Let's begin with a phenylalanine. It is the very last residue of our target, a bacterial DUF6957 domain-containing protein, and it sits where the heavy chain (HC) and light chain (LC) of our antibody Fv can both reach it. Nobody has measured binding here: every structure and outcome you will meet is a computed prediction.

Here is the target: MKELHEITDLLYGDGKPMSGSKVGQDEAVRIVRERHPYAEYCLVSNWRWLDLDVTQEQRDELVRTNRQPVVIYAHTVIYDSQRKWDVGDFVRTSYLHKFEDDFIFQTLNTIYILIGDGIRTKTSLENLGRIF

And here is the starting antibody: VH: QVQLVQSGAEVKKPGASVKVSCKASGYTFTYYFINWMRQAPGQGLEWMGWINPLDGKATYADKFQGRVTFTLDTSISTAYMELSRLRSDDTAVYYCARGAGGSPLSLLYWGQGTLVTVSS VL: DVVMTQSPLSLPVTLGQPASISCRSSQSLLDDVGITYLHWYLQKPGQSPQLLIYLASFRESGVPDRFSGSGSGTDFTLKISRVEAEDVGVYYCMQNLNYRFTFGQGTKLEIK

Modelled complex:
Amino acid sequence: MKELHEITDLLYGDGKPMSGSKVGQDEAVRIVRERHPYAEYCLVSNWRWLDLDVTQEQRDELVRTNRQPVVIYAHTVIYDSQRKWDVGDFVRTSYLHKFEDDFIFQTLNTIYILIGDGIRTKTSLENLGRIF
Amino acid sequence: QVQLVQSGAEVKKPGASVKVSCKASGYTFTYYFINWMRQAPGQGLEWMGWINPLDGKATYADKFQGRVTFTLDTSISTAYMELSRLRSDDTAVYYCARGAGGSPLSLLYWGQGTLVTVSS
Amino acid sequence: DVVMTQSPLSLPVTLGQPASISCRSSQSLLDDVGITYLHWYLQKPGQSPQLLIYLASFRESGVPDRFSGSGSGTDFTLKISRVEAEDVGVYYCMQNLNYRFTFGQGTKLEIK
């Protein structure tokens, strides 16, 4: 069905290629720990940058709280400093707060380290919720 | 078309084990979690857990932890649920189901169900 | 564990009249991006459950528009504006916040 195809394309379909960390995994972690020594962090791979279609009201709230309507869906957790996720788990982040150096995806609570290349695409909160 | 076809009905004695199969077709098997539910006669639905066919990692509902095991044979696109040390209150129809995406979301496609009867 | 409580458990309805089913969760089903993980299923006699409503208020493809879902936080309602004979069965609410699932007890809808 068309709606099912859209959900499958969101997770596995084509999109805009997007570079993640150009440094090795150990170096990426070192950089994050130096800049954010007390932050919880999560290494992810096979990730997707999801630009979210949100209402104007939702957009205004995000702006007011220093957030952007963007989340990461990652098929693979490599390591989670909080041990909330095991290796091989999927994860969907909260809204983007700050993005640094093309691989440091910071939410209000957790830093996600984007390992390897990923895919950028656009979706809605409705479609996002149907995946999760 | 997505299909989940389950193995046939089983009759077991208390203390035995049962293994129910769920053969998937019409999609890429490793892209979607398989959930297991059961429903005792005249009762409601109960979630047992899921398995991720990509890596074989499973999550079990607390009630079934230690008695249920989910396994896979990816070469034939088949998931299995094994429930051990059966009791009479394990008599139920067992269902497998697939979500719409790569996570255990909104159970869209369901198998036909497998009746397991546990009686002395 | 999130406990889901439905009422009523038995719902006899006159054909062509409205029906309303309530579901309450033991905790909020709203996540960190504003998504509410509450779903409604219908199990017709002798059939596997079928999805009716997902994310509290969205109708699954092929579901008639006489079905509507509403609610937020912990209190949810499924409404059928005009009950038809094909609507007979057991209705379940289900939550999957944090990727662990629990179902309500079910509401058996019958034509009286």
């Amino acid at each position: 069905m068309k709606e099912l195809h859209e959900i499958t394309d969101l997770l596995y379909g084509d999109g805009k290629p997007m570079s993640g960390s150009k440094v090795g995994q150990d170096e990426a972690v070192r950089i994050v720990r130096e800049r954010h020594p007390y932050a919880e962090y999560c290494l992810v791979s096979n990730w997707r940058w999801l630009d979210l279609d949100v209402t104007q009201e939702q957009r205004d709230e995000l702006v007011r709280t220093n957030r952007q309507p963007v989340v990461i869906y990652a098929h693979t957790v490599i390591y989670d400093s909080q041990r909330k996720w095991d290796v091989g788990d999927f994860v969907r982040t909260s809204y983007l707060h700050k993005f640094e150096d093309d691989f440091i995806f910071q939410t209000l609570n957790t830093i996600y380290i984007l390992i390897g290349d990923g895919i950028r695409t656009k979706t809605s909160l409705e479609n996002l919720g149907r995946i999760f | 078309q997505v299909q989940l076809v389950q193995s046939g009905a089983e009759v077991k004695k208390p203390g035995a084990s049962v293994k129910v199969s769920c053969k998937a077709s019409g999609y890429t098997f490793t892209y979607y979690f398989i959930n297991w539910m059961r429903q005792a006669p005249g009762q409601g639905l109960e979630w047992m857990g899921w398995i991720n066919p990509l890596d074989g990692k499973a999550t079990y509902a607390d009630k079934f932890q230690g008695r249920v095991t989910f396994t896979l044979d990816t070469s034939i696109s088949t998931a299995y649920m094994e429930l051990s040390r059966l009791r009479s209150d394990d008599t139920a129809v067992y269902y497998c189901a697939r979500g719409a995406g790569g996570s255990p979301l909104s159970l869209l496609y369901w198998g036909q169900g497998t009746l397991v009867t546990v009686s002395s | 564990d999130v406990v889901m409580t439905q009422s009523p458990l038995s719902l006899p309805v006159t054909l062509g009249q409205p029906a309303s089913i309530s579901c309450r969760s033991s905790q909020s089903l709203l996540d960190d991006v504003g998504i509410t993980y509450l779903h409604w299923y219908l199990q017709k006699p002798g059939q596997s459950p079928q999805l009716l409503i997902y994310l509290a208020s969205f109708r699954e493809s092929g579901v008639p528009d006489r079905f509507s879902g509403s609610g937020s936080g912990t209190d949810f309602t499924l409404k059928i504006s005009r009950v038809e004979a094909e609507d007979v069965g057991v209705y379940y609410c289900m939550q999957n916040l944090n990727y662990r699932f629990t179902f309500g007890q079910g509401t058996k809808l019958e034509i009286k």

Numbering runs sequentially along each chain, with no antibody scheme. Antibody residues carry HC or LC, and residues without a prefix belong to the target.

Our phenylalanine is F132. Just before it comes a helix, L125 to I131, which faces the LC and the third HC binding loop, CDR-H3. A stretch of loop from W85 to Y95 meets both chains, and a helix near the target's N-terminus meets the HC. We make each swap on the running best, initially the starting antibody, and I invite you to guess as we go.

## Design 1: LC L55R

We start in CDR-L2 with LC L55R, where the leucine rests against E126 and G129. Against the target, this variant is predicted to perform worse than the running best. It has no reliable pose, so we have no new contacts to read. You might expect arginine to pair with E126, but a glycine leaves the helix backbone exposed, and that surface probably suits a compact, nonpolar partner.

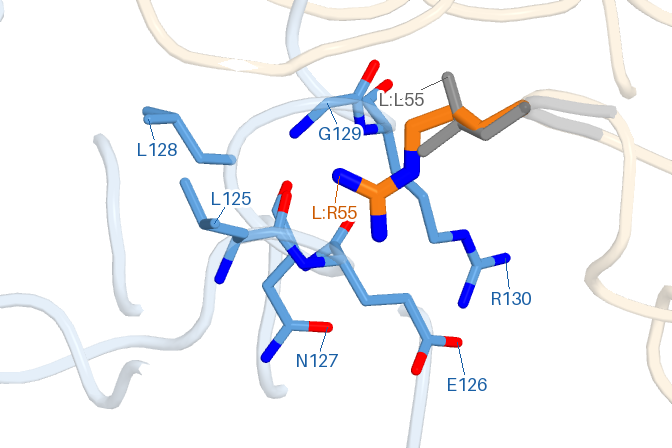
LC L55R laid onto the earlier pose beside L125 through R130, with the old side chain gray, the new one orange and target residues blue. These views use one predicted model apiece and draw its polar contacts as dashes; only those that persist from model to model count as bonds in the text.

## Design 2: LC I35T

In CDR-L1, LC I35T replaces an isoleucine nestled against L125, L128 and G129. Following this swap, the antibody is predicted to bind more weakly. Its placement on the target is uncertain. Threonine keeps the branched shape but is smaller and carries a hydroxyl, so it likely covers those leucines poorly.

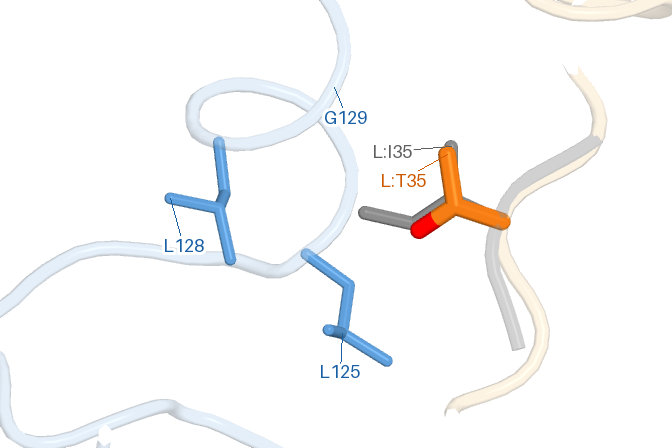
LC I35T laid onto the earlier pose, with L125, L128 and G129.

## Design 3: LC Y54D

LC Y54D changes a framework tyrosine that hydrogen-bonds to E126 and lies against both E126 and R130. Note that this swap is expected to weaken the complex. No dependable geometry emerges, but we can reason that aspartate gives up the ring's reach and surface while bringing negative charge near E126.

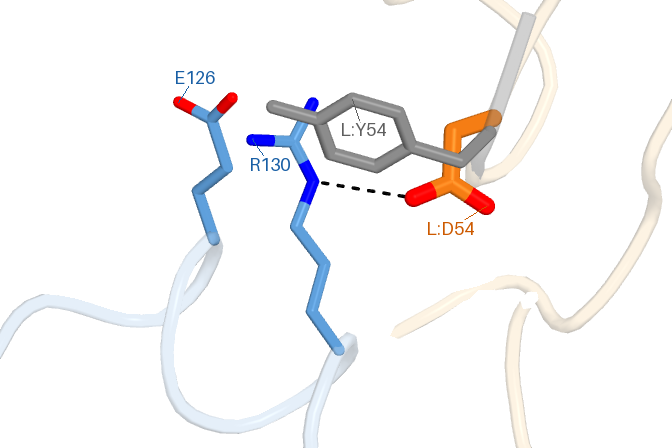
LC Y54D with target residues E126 and R130.

## Design 4: LC Y99F

Over in CDR-L3, LC Y99F removes the hydroxyl from a tyrosine that touches the aromatic cluster of W85, F90 and F132. The variant's computed performance is on par with the running best, so we keep the tyrosine. Phenylalanine still meets F90 and F132 but lets go of W85, which suggests that neither the hydroxyl nor that contact adds much.

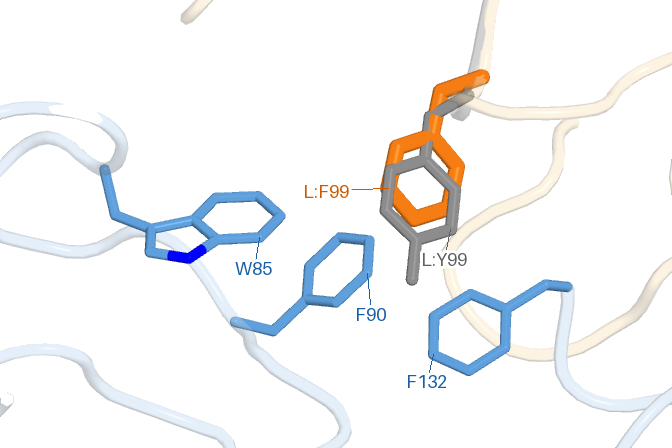
LC Y99F with target residues W85, F90 and F132.

## Design 5: LC Y99I

LC Y99I takes that same tyrosine, against W85, F90 and F132, and removes the ring altogether. After the swap, modelled binding is about as strong as before, and the running best stands. Isoleucine reaches only F90. Elsewhere, LC Y37 picks up G129 and HC Y109 leaves L4. Apparently this position can do without an aromatic ring, even among aromatic neighbours.

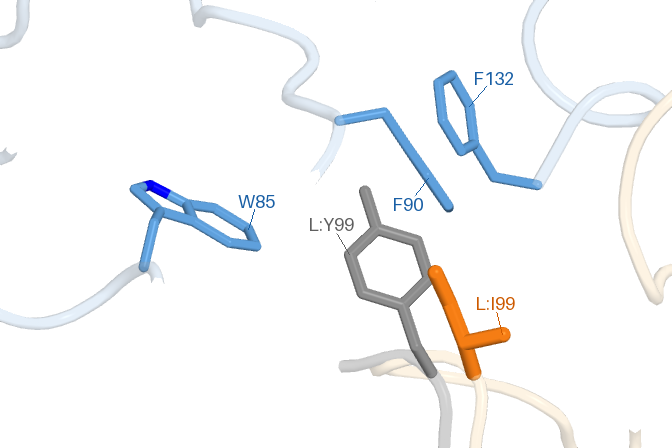
LC Y99I with target residues W85, F90 and F132.

## Design 6: LC S61W

LC S61W puts tryptophan in CDR-L2, where serine only grazes M1. We expect this swap to leave the complex essentially unchanged, and it is not carried forward. The tryptophan finds no lasting partner on the target, and HC Y109 loses touch with L4. Out at the rim, a big side chain probably has little to bury itself against.

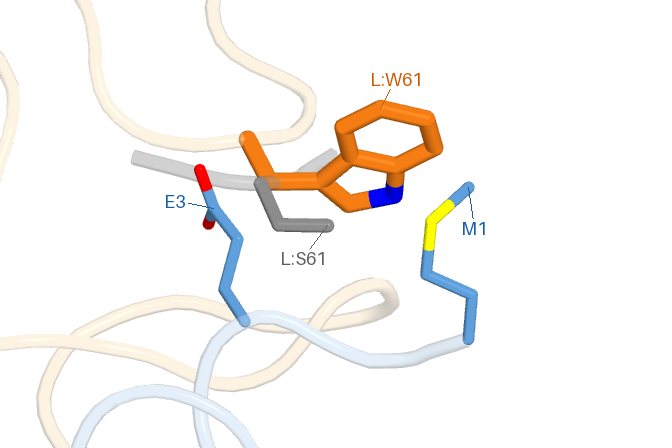
LC S61W with target residues M1 and E3.

## Design 7: LC L55H

With LC L55H we return to the leucine lying on E126 and G129. Against the target, the histidine variant fares worse than the running best in the prediction. It cannot be placed with confidence. Arginine and histidine differ greatly in shape, yet both are more polar than leucine, which points to a preference for a nonpolar side chain here.

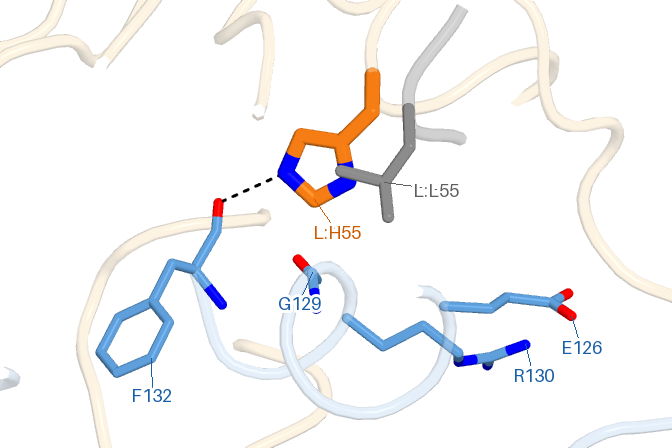
LC L55H with target residues E126, G129, R130 and F132.

## Design 8: LC D32I

LC D32I replaces a CDR-L1 aspartate that forms a salt bridge with R92 and leans on S94. Following this swap, predicted binding is weaker. We get no trustworthy pose, but isoleucine cannot pair with a charge. The neighbouring LC D31 also bridges to R92 in the running best, and it seems unable to make up the loss.

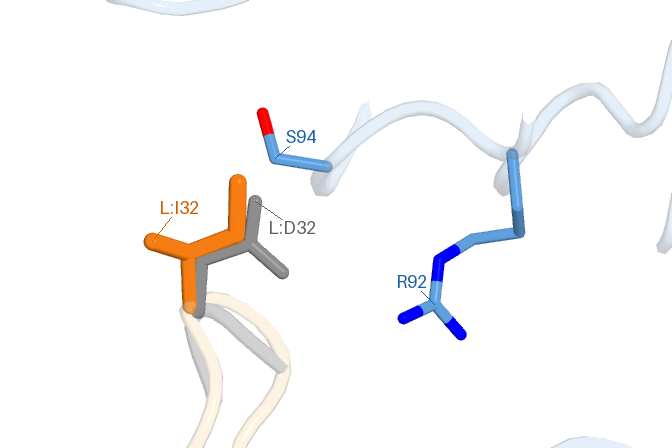
LC D32I with target residues R92 and S94.

## Design 9: HC D55N

Now to CDR-H2, where HC D55N turns an aspartate that just brushes G88 into its neutral amide. This swap is expected to strengthen the complex greatly, and it gives us a new running best.

The asparagine still only brushes G88. Meanwhile LC Y37 gains contact with G129, and HC S103 loses its hydrogen bond to the F132 backbone. These contacts do not explain so large a gain. One plausible reading is electrostatic: D86 and D89 flank G88, and removing a negative charge beside that acidic loop may relieve repulsion.

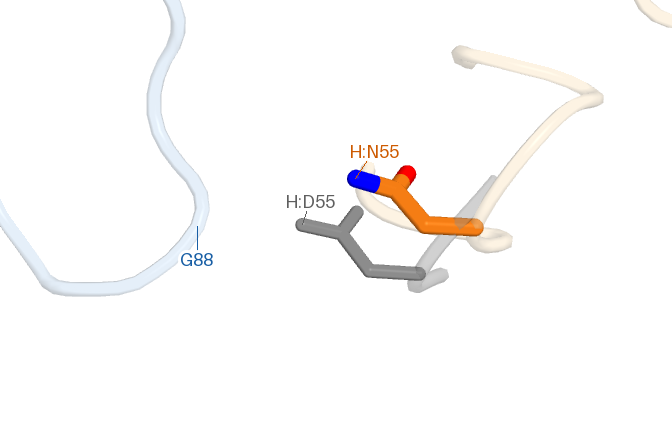
HC D55N with target residue G88.

## Design 10: LC V33L

LC V33L lengthens a CDR-L1 valine that sits against R92, S94 and Y95, with its backbone hydrogen-bonded to Y95. The variant is predicted to perform about level with the running best, so valine stays. Leucine keeps those contacts and adds V71, while LC I35 comes away from L128. Perhaps the gain and the loss cancel.

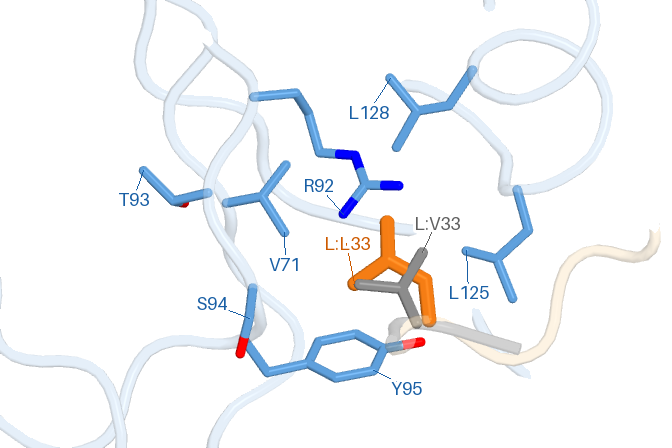
LC V33L with target residues V71, R92 through Y95, L125 and L128.

## Design 11: LC Y54Q

LC Y54Q revisits the framework tyrosine that spans E126 and R130 and hydrogen-bonds to the glutamate. With this swap, the antibody is computed to bind more weakly, and we leave it behind. Glutamine keeps R130 but loses E126, and LC Y37 slips off G129. Since a neutral replacement suffers as well as aspartate, charge is unlikely to be the whole story. Tyrosine's ring and its reach to E126 probably matter.

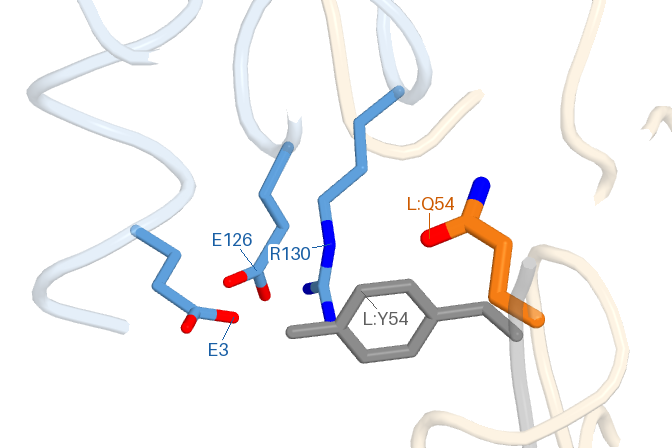
LC Y54Q with target residues E3, E126 and R130.

## Design 12: HC S103G

In CDR-H3, HC S103G removes the side chain of a serine that touches F90 and hydrogen-bonds to the I131 backbone. Note that the expected result is a stronger complex, so this becomes the running best. Glycine now bonds to I131 backbone to backbone, while HC W50 meets F90 and HC L108 meets L4. Its small size and flexibility may let the loop settle closer to the target.

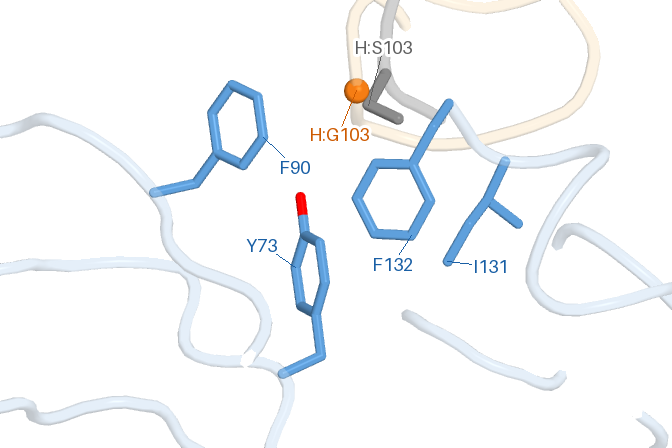
HC S103G with target residues Y73, F90, I131 and F132.

## Design 13: HC S106F

Further along that loop, HC S106F replaces a serine in only glancing contact with R130 and F132. Against the target, this variant's predicted performance falls below the running best, and serine stays. The phenylalanine does lie against R130, but HC L108 loses L4. The added bulk may push the loop out of its preferred position.

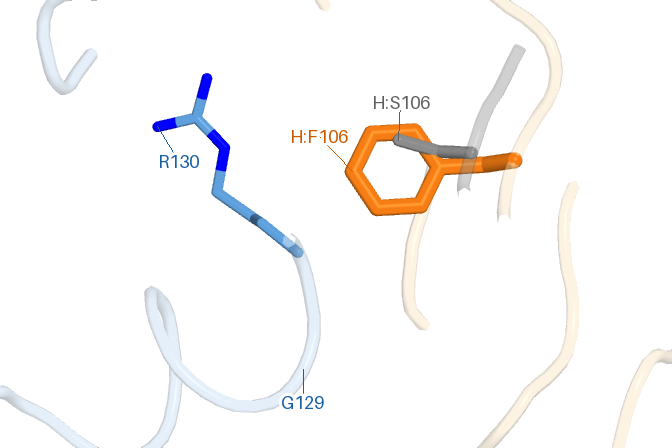
HC S106F with target residues G129 and R130.

## Design 14: HC L105S

HC L105S, also in CDR-H3, trades a leucine resting on I131 and F132 for a small polar residue. Following this swap, the antibody is predicted to bind more strongly, and we carry it forward. Serine keeps both contacts and adds a hydrogen bond to the R130 backbone. Helix ends often leave backbone groups without partners, and satisfying one may be worth more here than leucine's bulk.

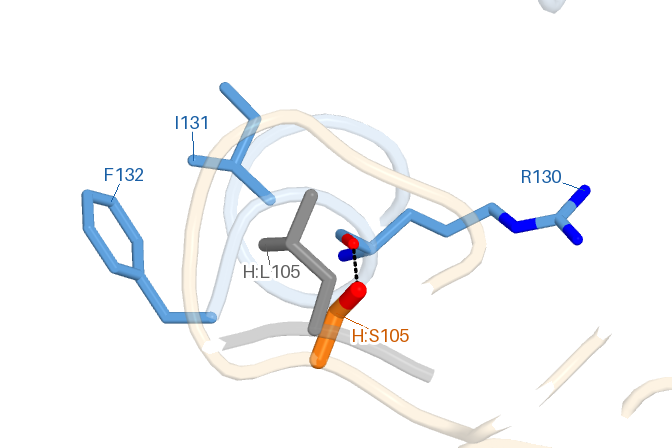
HC L105S with target residues R130, I131 and F132.

## What this target wants

The overall best is design 14, carrying HC D55N/S103G/L105S, and it is predicted to bind far better than the start.

Here is its sequence: VH: QVQLVQSGAEVKKPGASVKVSCKASGYTFTYYFINWMRQAPGQGLEWMGWINPLNGKATYADKFQGRVTFTLDTSISTAYMELSRLRSDDTAVYYCARGAGGGPSSLLYWGQGTLVTVSS VL: DVVMTQSPLSLPVTLGQPASISCRSSQSLLDDVGITYLHWYLQKPGQSPQLLIYLASFRESGVPDRFSGSGSGTDFTLKISRVEAEDVGVYYCMQNLNYRFTFGQGTKLEIK

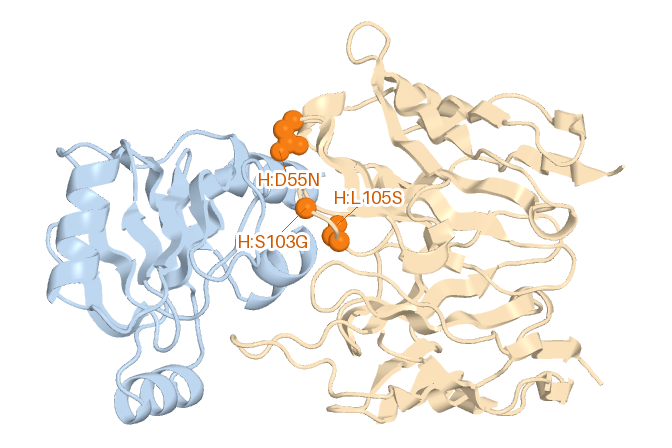
The whole final complex, with the target pale blue, the antibody pale orange and the side chains changed by HC D55N/S103G/L105S as orange spheres.

So what should you take home? Around R130, I131 and F132, the predictions favor small CDR-H3 residues that can hydrogen-bond to the target's backbone, namely glycine at HC 103 and serine at HC 105. Beside the acidic loop they favor neutral asparagine at HC 55, which bonds to the G88 backbone in the confidently modelled final complex. Nearby, HC K57 pairs with D89 and HC F33 rests on F90, though no swap tests either.

On the LC, they favor keeping nonpolar LC I35 and LC L55 against the helix around G129, the tyrosine at LC 54 across E126 and R130, and the aspartate at LC 32 opposite R92. There is more freedom at LC 99, LC 33 and LC 61, where the swaps we saw make little predicted difference.

The things to avoid, on these predictions, are polar replacements at LC 35 and LC 55, loss of the LC 54 tyrosine or the LC 32 charge, an aspartate at HC 55, and a bulky ring at HC 106.